# A minibinder at the strand edge of a YgiT-type zinc finger protein

The starting design is a 90-residue minibinder that lays its first strand alongside a strand of its target, a YgiT-type zinc finger domain-containing protein. All the structures and binding outcomes described here are predicted by computation, and none has been measured.

Target sequence: MTEKANKAMTPFELCPVCGGDVIEKEVEKLILGGNNTAVVHVNAEVCTHCGERLYSKKTITLFEHIRSRLTTGDVAGFLPMGQTYKVAG

Starting binder sequence: NLFENFPAVTFRDSLDSIEVFLLEKSGEVLIFPFSPKEIEKVRKKYGISDFEALELLVAEEGSKVLKEKNRKKFFKKQYKLVLEEIKKRQ

This is the structural model for those sequences.
Amino acid sequence: MTEKANKAMTPFELCPVCGGDVIEKEVEKLILGGNNTAVVHVNAEVCTHCGERLYSKKTITLFEHIRSRLTTGDVAGFLPMGQTYKVAG
Amino acid sequence: NLFENFPAVTFRDSLDSIEVFLLEKSGEVLIFPFSPKEIEKVRKKYGISDFEALELLVAEEGSKVLKEKNRKKFFKKQYKLVLEEIKKRQ
């Protein structure tokens, strides 16, 4: 993607946590709800200095929808991935 | 509608909090953390979306914690506007 010198492109040009450069990339996000965990791939702005992940309005809304579904045990359409273990202790 | 007043808004999501980052026209960044339970409580209380609940929470918190008089007035006004819009739908 070609960068444009236009104020409508990037809402935060630098990481609001540490001031480092951010890049847009796809990340793997784990979302917990109830006794379930879901894995979703989303675009985020990721700080190259501190690693913080920053999400858009649309993405955070998606996370809350998934979390709500998991909390009620609704995993219709989700694909099984593997096992989760509770460590004894 | 609150967030539309800011040049930029972004979010951090962690296990026990959602943090809202607001870029002011001055270039200063405001940060507001809320727990999922706080958001759920407001969402259920008013029968609104999680995003609307975040807007209401940010407006309320900004009106309480910001020191500068014009900022406090702005957030108080936004809180009233968001509440009025919610009540019109009920």
């Amino acid at each position: 993607m070609t960068e444009k010198a236009n104020k409508a492109m990037t809402p935060f040009e630098l990481c609001p946590v540490c001031g480092g450069d951010v890049i847009e990339k796809e990340v793997e996000k784990l979302i917990l709800g109830g006794n379930n965990t879901a894995v979703v791939h989303v675009n985020a702005e990721v700080c190259t200095h501190c690693g913080e992940r920053l999400y858009s309005k649309k993405t955070i809304t998606l996370f809350e929808h998934i979390r709500s579904r998991l909390t009620t045990g609704d995993v219709a359409g989700f694909l099984p991935m593997g096992q989760t273990y509770k460590v004894a202790g | 509608n609150l967030f539309e007043n800011f040049p930029a808004v972004t979010f951090r999501d962690s296990l026990d909090s959602i943090e809202v980052f607001l870029l002011e026209k001055s270039g200063e960044v405001l940060i507001f953390p809320f727990s999922p339970k706080e958001i759920e409580k407001v969402r259920k209380k008013y029968g609104i979306s999680d995003f609307e609940a975040l807007e209401l929470l940010v407006a309320e918190e900004g009106s309480k914690v910001l020191k500068e008089k014009n900022r406090k007035k702005f957030f108080k006004k936004q809180y009233k506007l968001v509440l009025e819009e919610i009540k019109k739908r009920q």

The backbone of binder F11 hydrogen-bonds to that of target Y55. Next to it, binder R12 forms a salt bridge with target E52, and binder D13 pairs with target K29 and R67. On one side of this strand pairing, binder A8, F21, L23 and V29 gather around a nonpolar target loop that includes P11, F12, P16 and V17. On the other, D50 and F51 of the binder's second helix meet the target helix that carries K57, I60 and E64.

## The paired strand and its surroundings

Trial 1 makes the mutation T10R in the binder's first strand, where threonine rests against target F12 and L54 and hydrogen-bonds to the backbone of Y55. Predicted affinity is higher, and the variant becomes the running best. Arginine gives up that hydrogen bond but keeps both nonpolar contacts, reaches target P11 and forms a salt bridge with E45. Nearby, binder F21, L23 and V29 also touch more of the target. Arginine probably suits the site because its long aliphatic stem can lie along the loop while its charged tip reaches the acid.

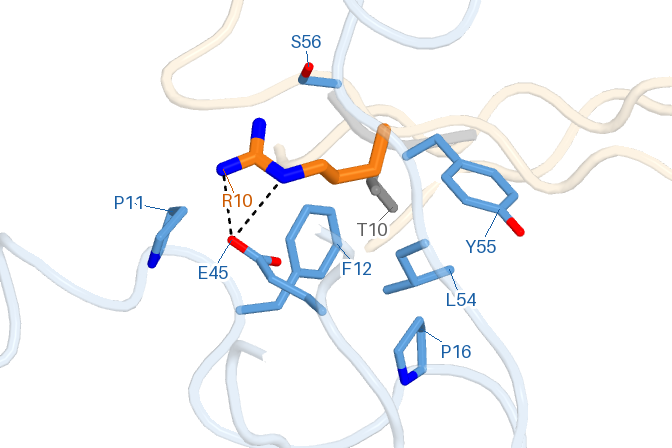
T10R is shown with target P11, F12, E45, L54 and Y55, with the old side chain in gray, the new one in orange and target residues in blue. Here and below, any dashes link polar atoms that lie close in one sampled model; some don't hold up in repeat predictions, and the text doesn't count them.

In trial 2, D50R reverses a charge on the second helix, where the aspartate lies against the similarly charged target E64. The calculation finds little difference, so D50 stays. The arginine contacts E64 and makes a backbone hydrogen bond to it, but forms no salt bridge and sits close to target R67. One unfavorable pairing of charges may simply have replaced another.

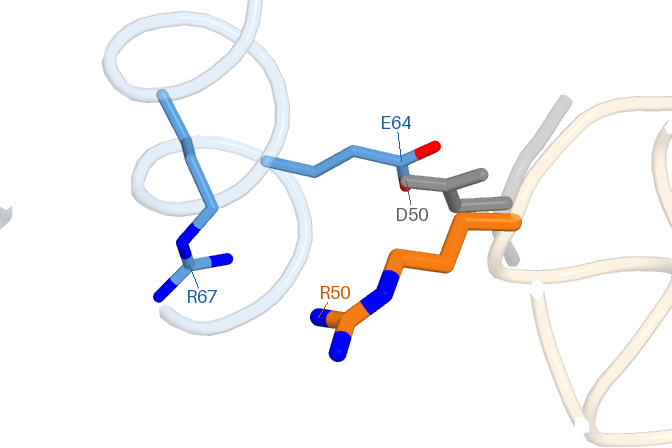
D50R is shown beside target E64 and R67.

Trial 3 tests F11V. Besides pairing with the target backbone at Y55, this binder phenylalanine lies against target S56, K57 and I60. The mutation is predicted to weaken binding greatly and is dropped. No reliable bound arrangement emerges, so the valine's contacts cannot be described. Valine is generally comfortable in strands, which suggests that the loss comes from removing the ring's broad contact with the start of the target helix.

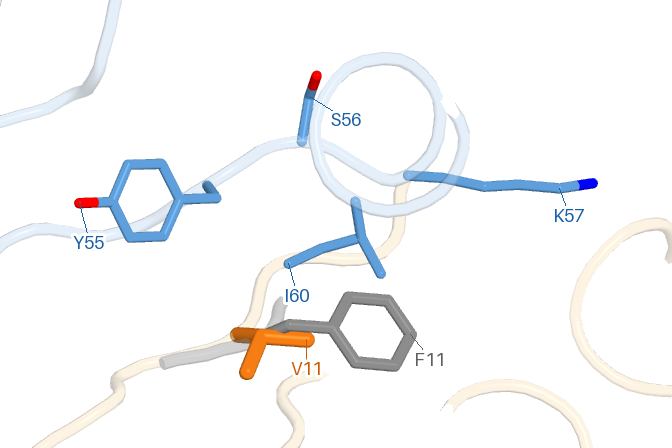
F11V is shown with target Y55, S56, K57 and I60.

Trial 4 combines D13N, F21L and L23T. Binder D13 bridges target K29 and R67 while touching Y55, I60 and F63; binder F21 covers target F12, P16, V17 and L54; and binder L23 meets target P11 and F12. The combination underperforms severely in silico, yields no trustworthy model of the complex and is set aside. It removes a charge and shrinks two nonpolar side chains at once, and the damage cannot be assigned to any one of these changes.

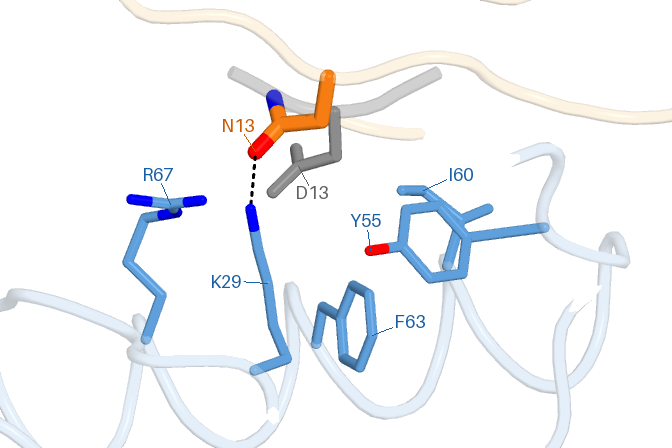
D13N is shown among target K29, Y55, I60, F63 and R67.

Trial 5 returns to the binder ring beside target S56, K57 and I60 with F11Y. Predicted affinity is essentially unchanged, and the running best keeps phenylalanine. Tyrosine preserves the same contacts and the backbone bond to target Y55. Taken with the valine result, this suggests that the aromatic ring matters and that an added hydroxyl is merely tolerated.

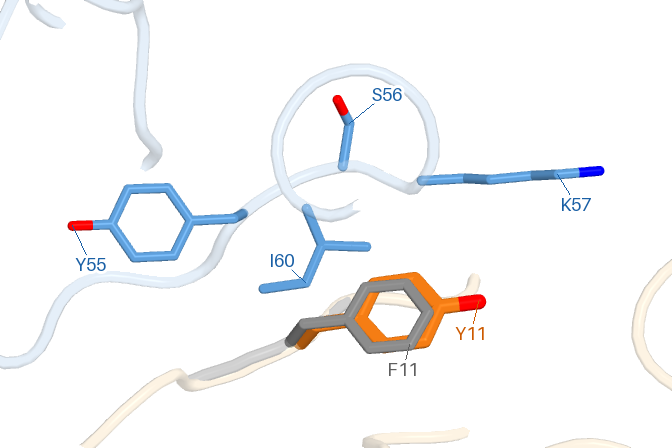
F11Y is shown next to target Y55, S56, K57 and I60.

In trial 6, D13Q replaces the binder aspartate that pairs with target K29 and R67. The calculation disfavors it, and D13 is retained. Glutamine touches target I60 and hydrogen-bonds to E64, but loses both salt bridges, the backbone bond to K29 and the contacts with Y55 and F63. The new hydrogen bond apparently does not repay those losses.

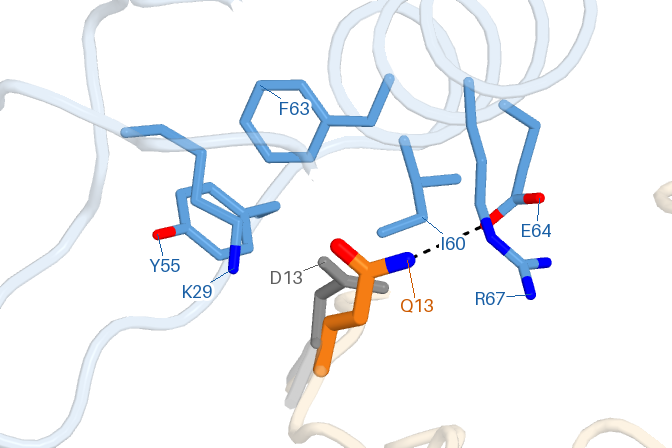
D13Q is shown with target K29, Y55, I60, F63, E64 and R67.

## The flanking loop and helix

Trial 7 introduces V29W in the third strand, where valine touches target F12 and P16. Predicted affinity falls, so valine stays. Tryptophan keeps only the contact with P16. In addition, binder A8 and R10 lose touch with target F12, and R10 with L54, although binder F11 gains a contact with Y55. The bulky indole seems to disturb the way its neighbors fit around the loop.

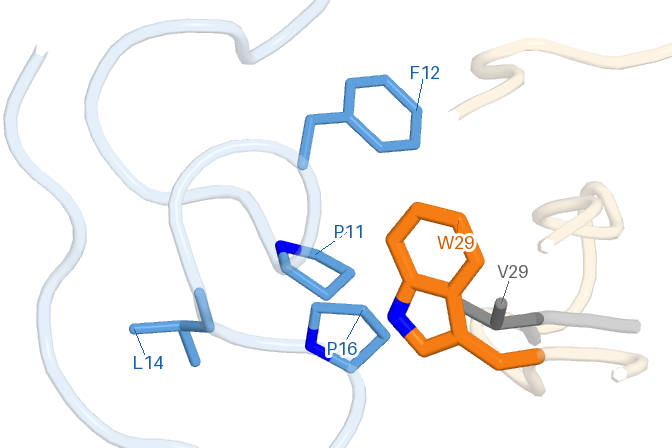
V29W is shown against target P11, F12, L14 and P16.

Trial 8 makes D50L, again changing the binder aspartate that lies against target E64. This mutation is predicted to strengthen binding and joins T10R in the running best. Leucine maintains the contact with E64 without carrying a charge. A plausible reading of all three residues tried here is that aspartate is repelled by target E64 and arginine by R67, whereas leucine occupies the space with neither penalty.

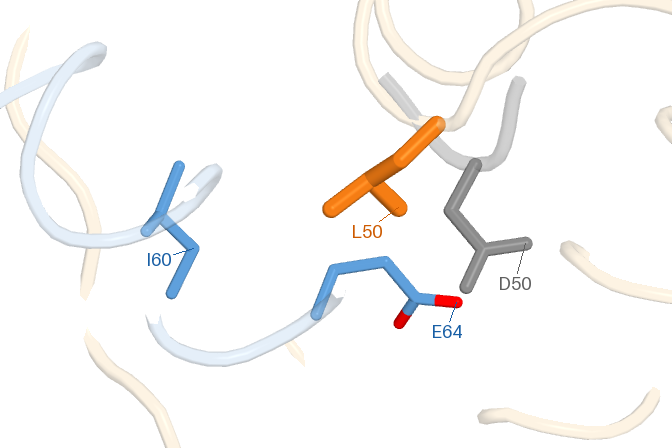
D50L is shown near target I60 and E64.

Trial 9 places P36R in the binder's first helix, where proline has no consistent contact with the target. The variant outperforms the running best in silico and replaces it. The contacts do not explain why: the arginine comes near the like charge of target R67, and binder R10 loses its contact with target P11. Models of later variants show R36 in a salt bridge with target E64, a possible benefit that is not evident in this trial.

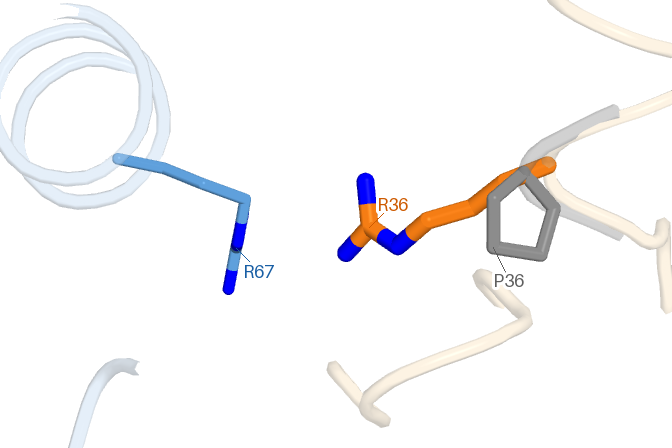
P36R is shown with target R67.

In trial 10, D13Y puts an aromatic ring in place of the binder acid that bridges target K29 and R67 and touches Y55, I60 and F63. The two versions come out about level in the calculation, and aspartate remains. Tyrosine loses the salt bridges but keeps the backbone bond to K29 and the contacts with Y55, I60 and F63, adding a hydrogen bond to E64. Glutamine also bonds to E64 yet keeps much less of this packing, so the ring's coverage may be what makes up for the missing charge.

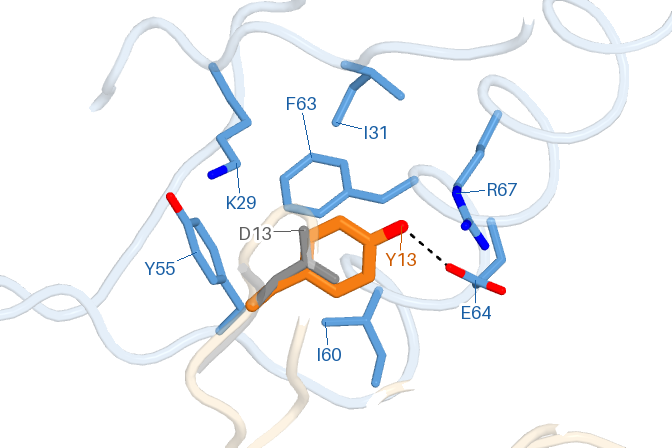
D13Y is shown among target K29, Y55, I60, F63, E64 and R67.

## The rim of the interface

Trial 11 brings together E19T, L23M and I31Y in the second and third strands. Binder E19 has no regular partner on the target, L23 lies against target P11 and F12, and I31 only grazes target P16. The calculation favors the set, and all three mutations are carried forward. M23 touches target F12, while T19 and Y31 make no lasting contact. Elsewhere, binder A8 gains a contact with target F12, and binder R12 packs less against E52. These small shifts offer no clear explanation, and no single mutation can take the credit.

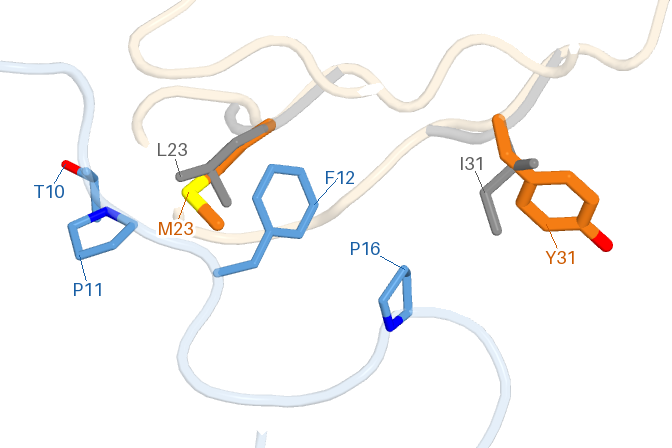
L23M and I31Y are shown with target T10, P11, F12 and P16.

Trial 12 tests F51Q on the second helix, where phenylalanine now rests on target K57, I60 and T61. Predicted binding hardly moves, and F51 is kept. Glutamine touches only K57, and binder D13 loses contact with target I60. However, D13 is also no longer close to target E64, which gains a salt bridge with binder R43. Better electrostatics may offset the reduced packing.

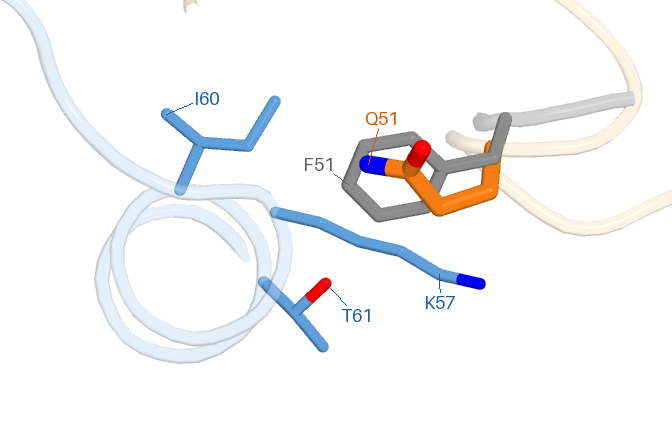
F51Q is shown beside target K57, I60 and T61.

In trial 13, E68D shortens a binder loop residue that makes no sustained contact with the target. The change is neutral in silico and is not adopted. Aspartate likewise finds no partner, and although binder R10 picks up target P11, little effect is expected from keeping the same charge away from the interface.

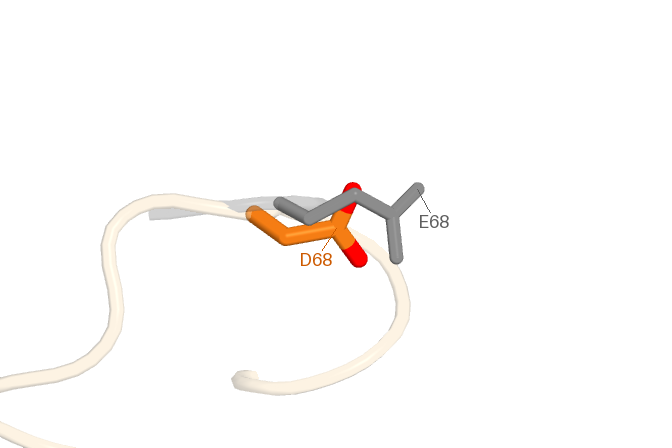
E68D is shown with no target residue close enough to be drawn.

## Along the first strand and the target loop

Trial 14 combines A8L, R10D and R36E. In the running best, binder A8 touches target F12, R10 lies on target F12 and L54 while pairing with E45, and R36 pairs with target E64 near R67. Predicted affinity is far lower, no dependable bound structure is obtained, and the mutations are discarded. Both charge reversals put an acid where an arginine had faced a target glutamate, and leucine may crowd the loop. Any of these could contribute, but the trial does not separate them.

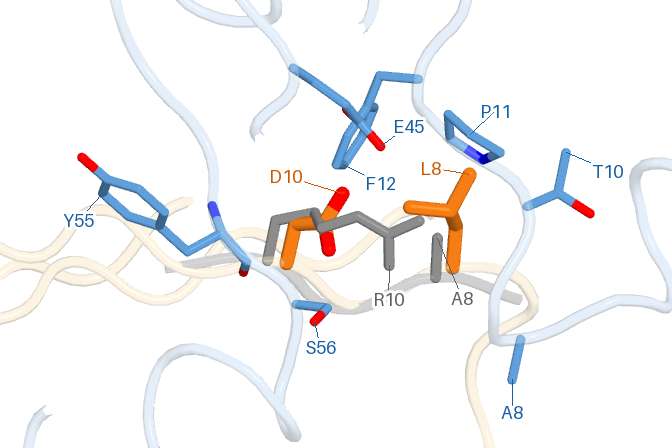
R10D and A8L are shown with target P11, F12, E45, Y55 and S56.

Trial 15 makes M23K, changing the binder methionine that lies against target F12. The calculation has no clear preference, so methionine stays. Lysine retains the F12 contact and adds a hydrogen bond to the backbone of target P11. Its methylene chain probably stands in for methionine, while the new bond may do no more than cover the cost of partly burying a charge.

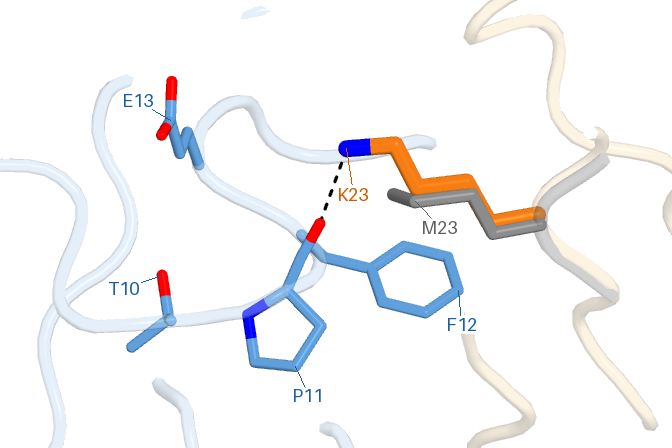
M23K is shown near target T10, P11, F12 and E13.

Trial 16 tries F11Y in the updated running best, where the binder phenylalanine still meets target S56, K57 and I60. Once again predicted affinity is about the same, and F11 is retained. Tyrosine reproduces those contacts and the backbone bond to Y55, supporting the inference that either ring serves here.

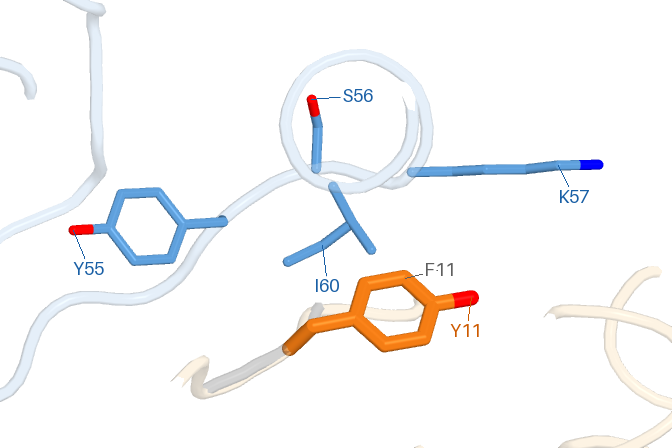
F11Y is shown with target Y55, S56, K57 and I60.

## The interface as a whole

The best design overall is the one from trial 11, carrying T10R, E19T, L23M, I31Y, P36R and D50L. Its predicted binding is far stronger than that of the starting design, and its interface is modelled with confidence.

Final binder sequence: NLFENFPAVRFRDSLDSITVFLMEKSGEVLYFPFSRKEIEKVRKKYGISLFEALELLVAEEGSKVLKEKNRKKFFKKQYKLVLEEIKKRQ

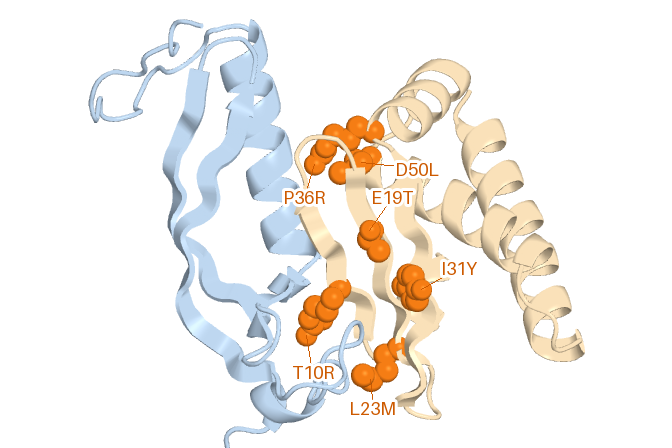
The final complex is shown with the target in pale blue, the binder in pale orange and the side chains that differ from the start as orange spheres.

The predictions favor a binder whose first strand pairs with the target backbone at Y55 and carries much of the interface in positions 10 to 13. Position 10 does well with arginine reaching target E45, position 11 with phenylalanine or tyrosine against K57 and I60, and position 13 with either aspartate between K29 and R67 or a tyrosine that preserves the packing. Binder R12 pairs with target E52, though no alternative is tested.

Around target F12 and P16, the favored surface is closely fitted and nonpolar, made of binder A8, F21 and V29 with a long side chain, methionine or lysine, at position 23. Facing target E64 and R67, the calculation prefers uncharged leucine at binder position 50 and arginine over proline at 36, while position 51 accepts glutamine as well as phenylalanine. The predictions argue against shrinking position 11 to valine, placing glutamine at 13 or forcing tryptophan into 29. On the less specific evidence of combined mutations, they also discourage setting acids opposite target E45 and E64 and trimming the side chains that cover the target loop.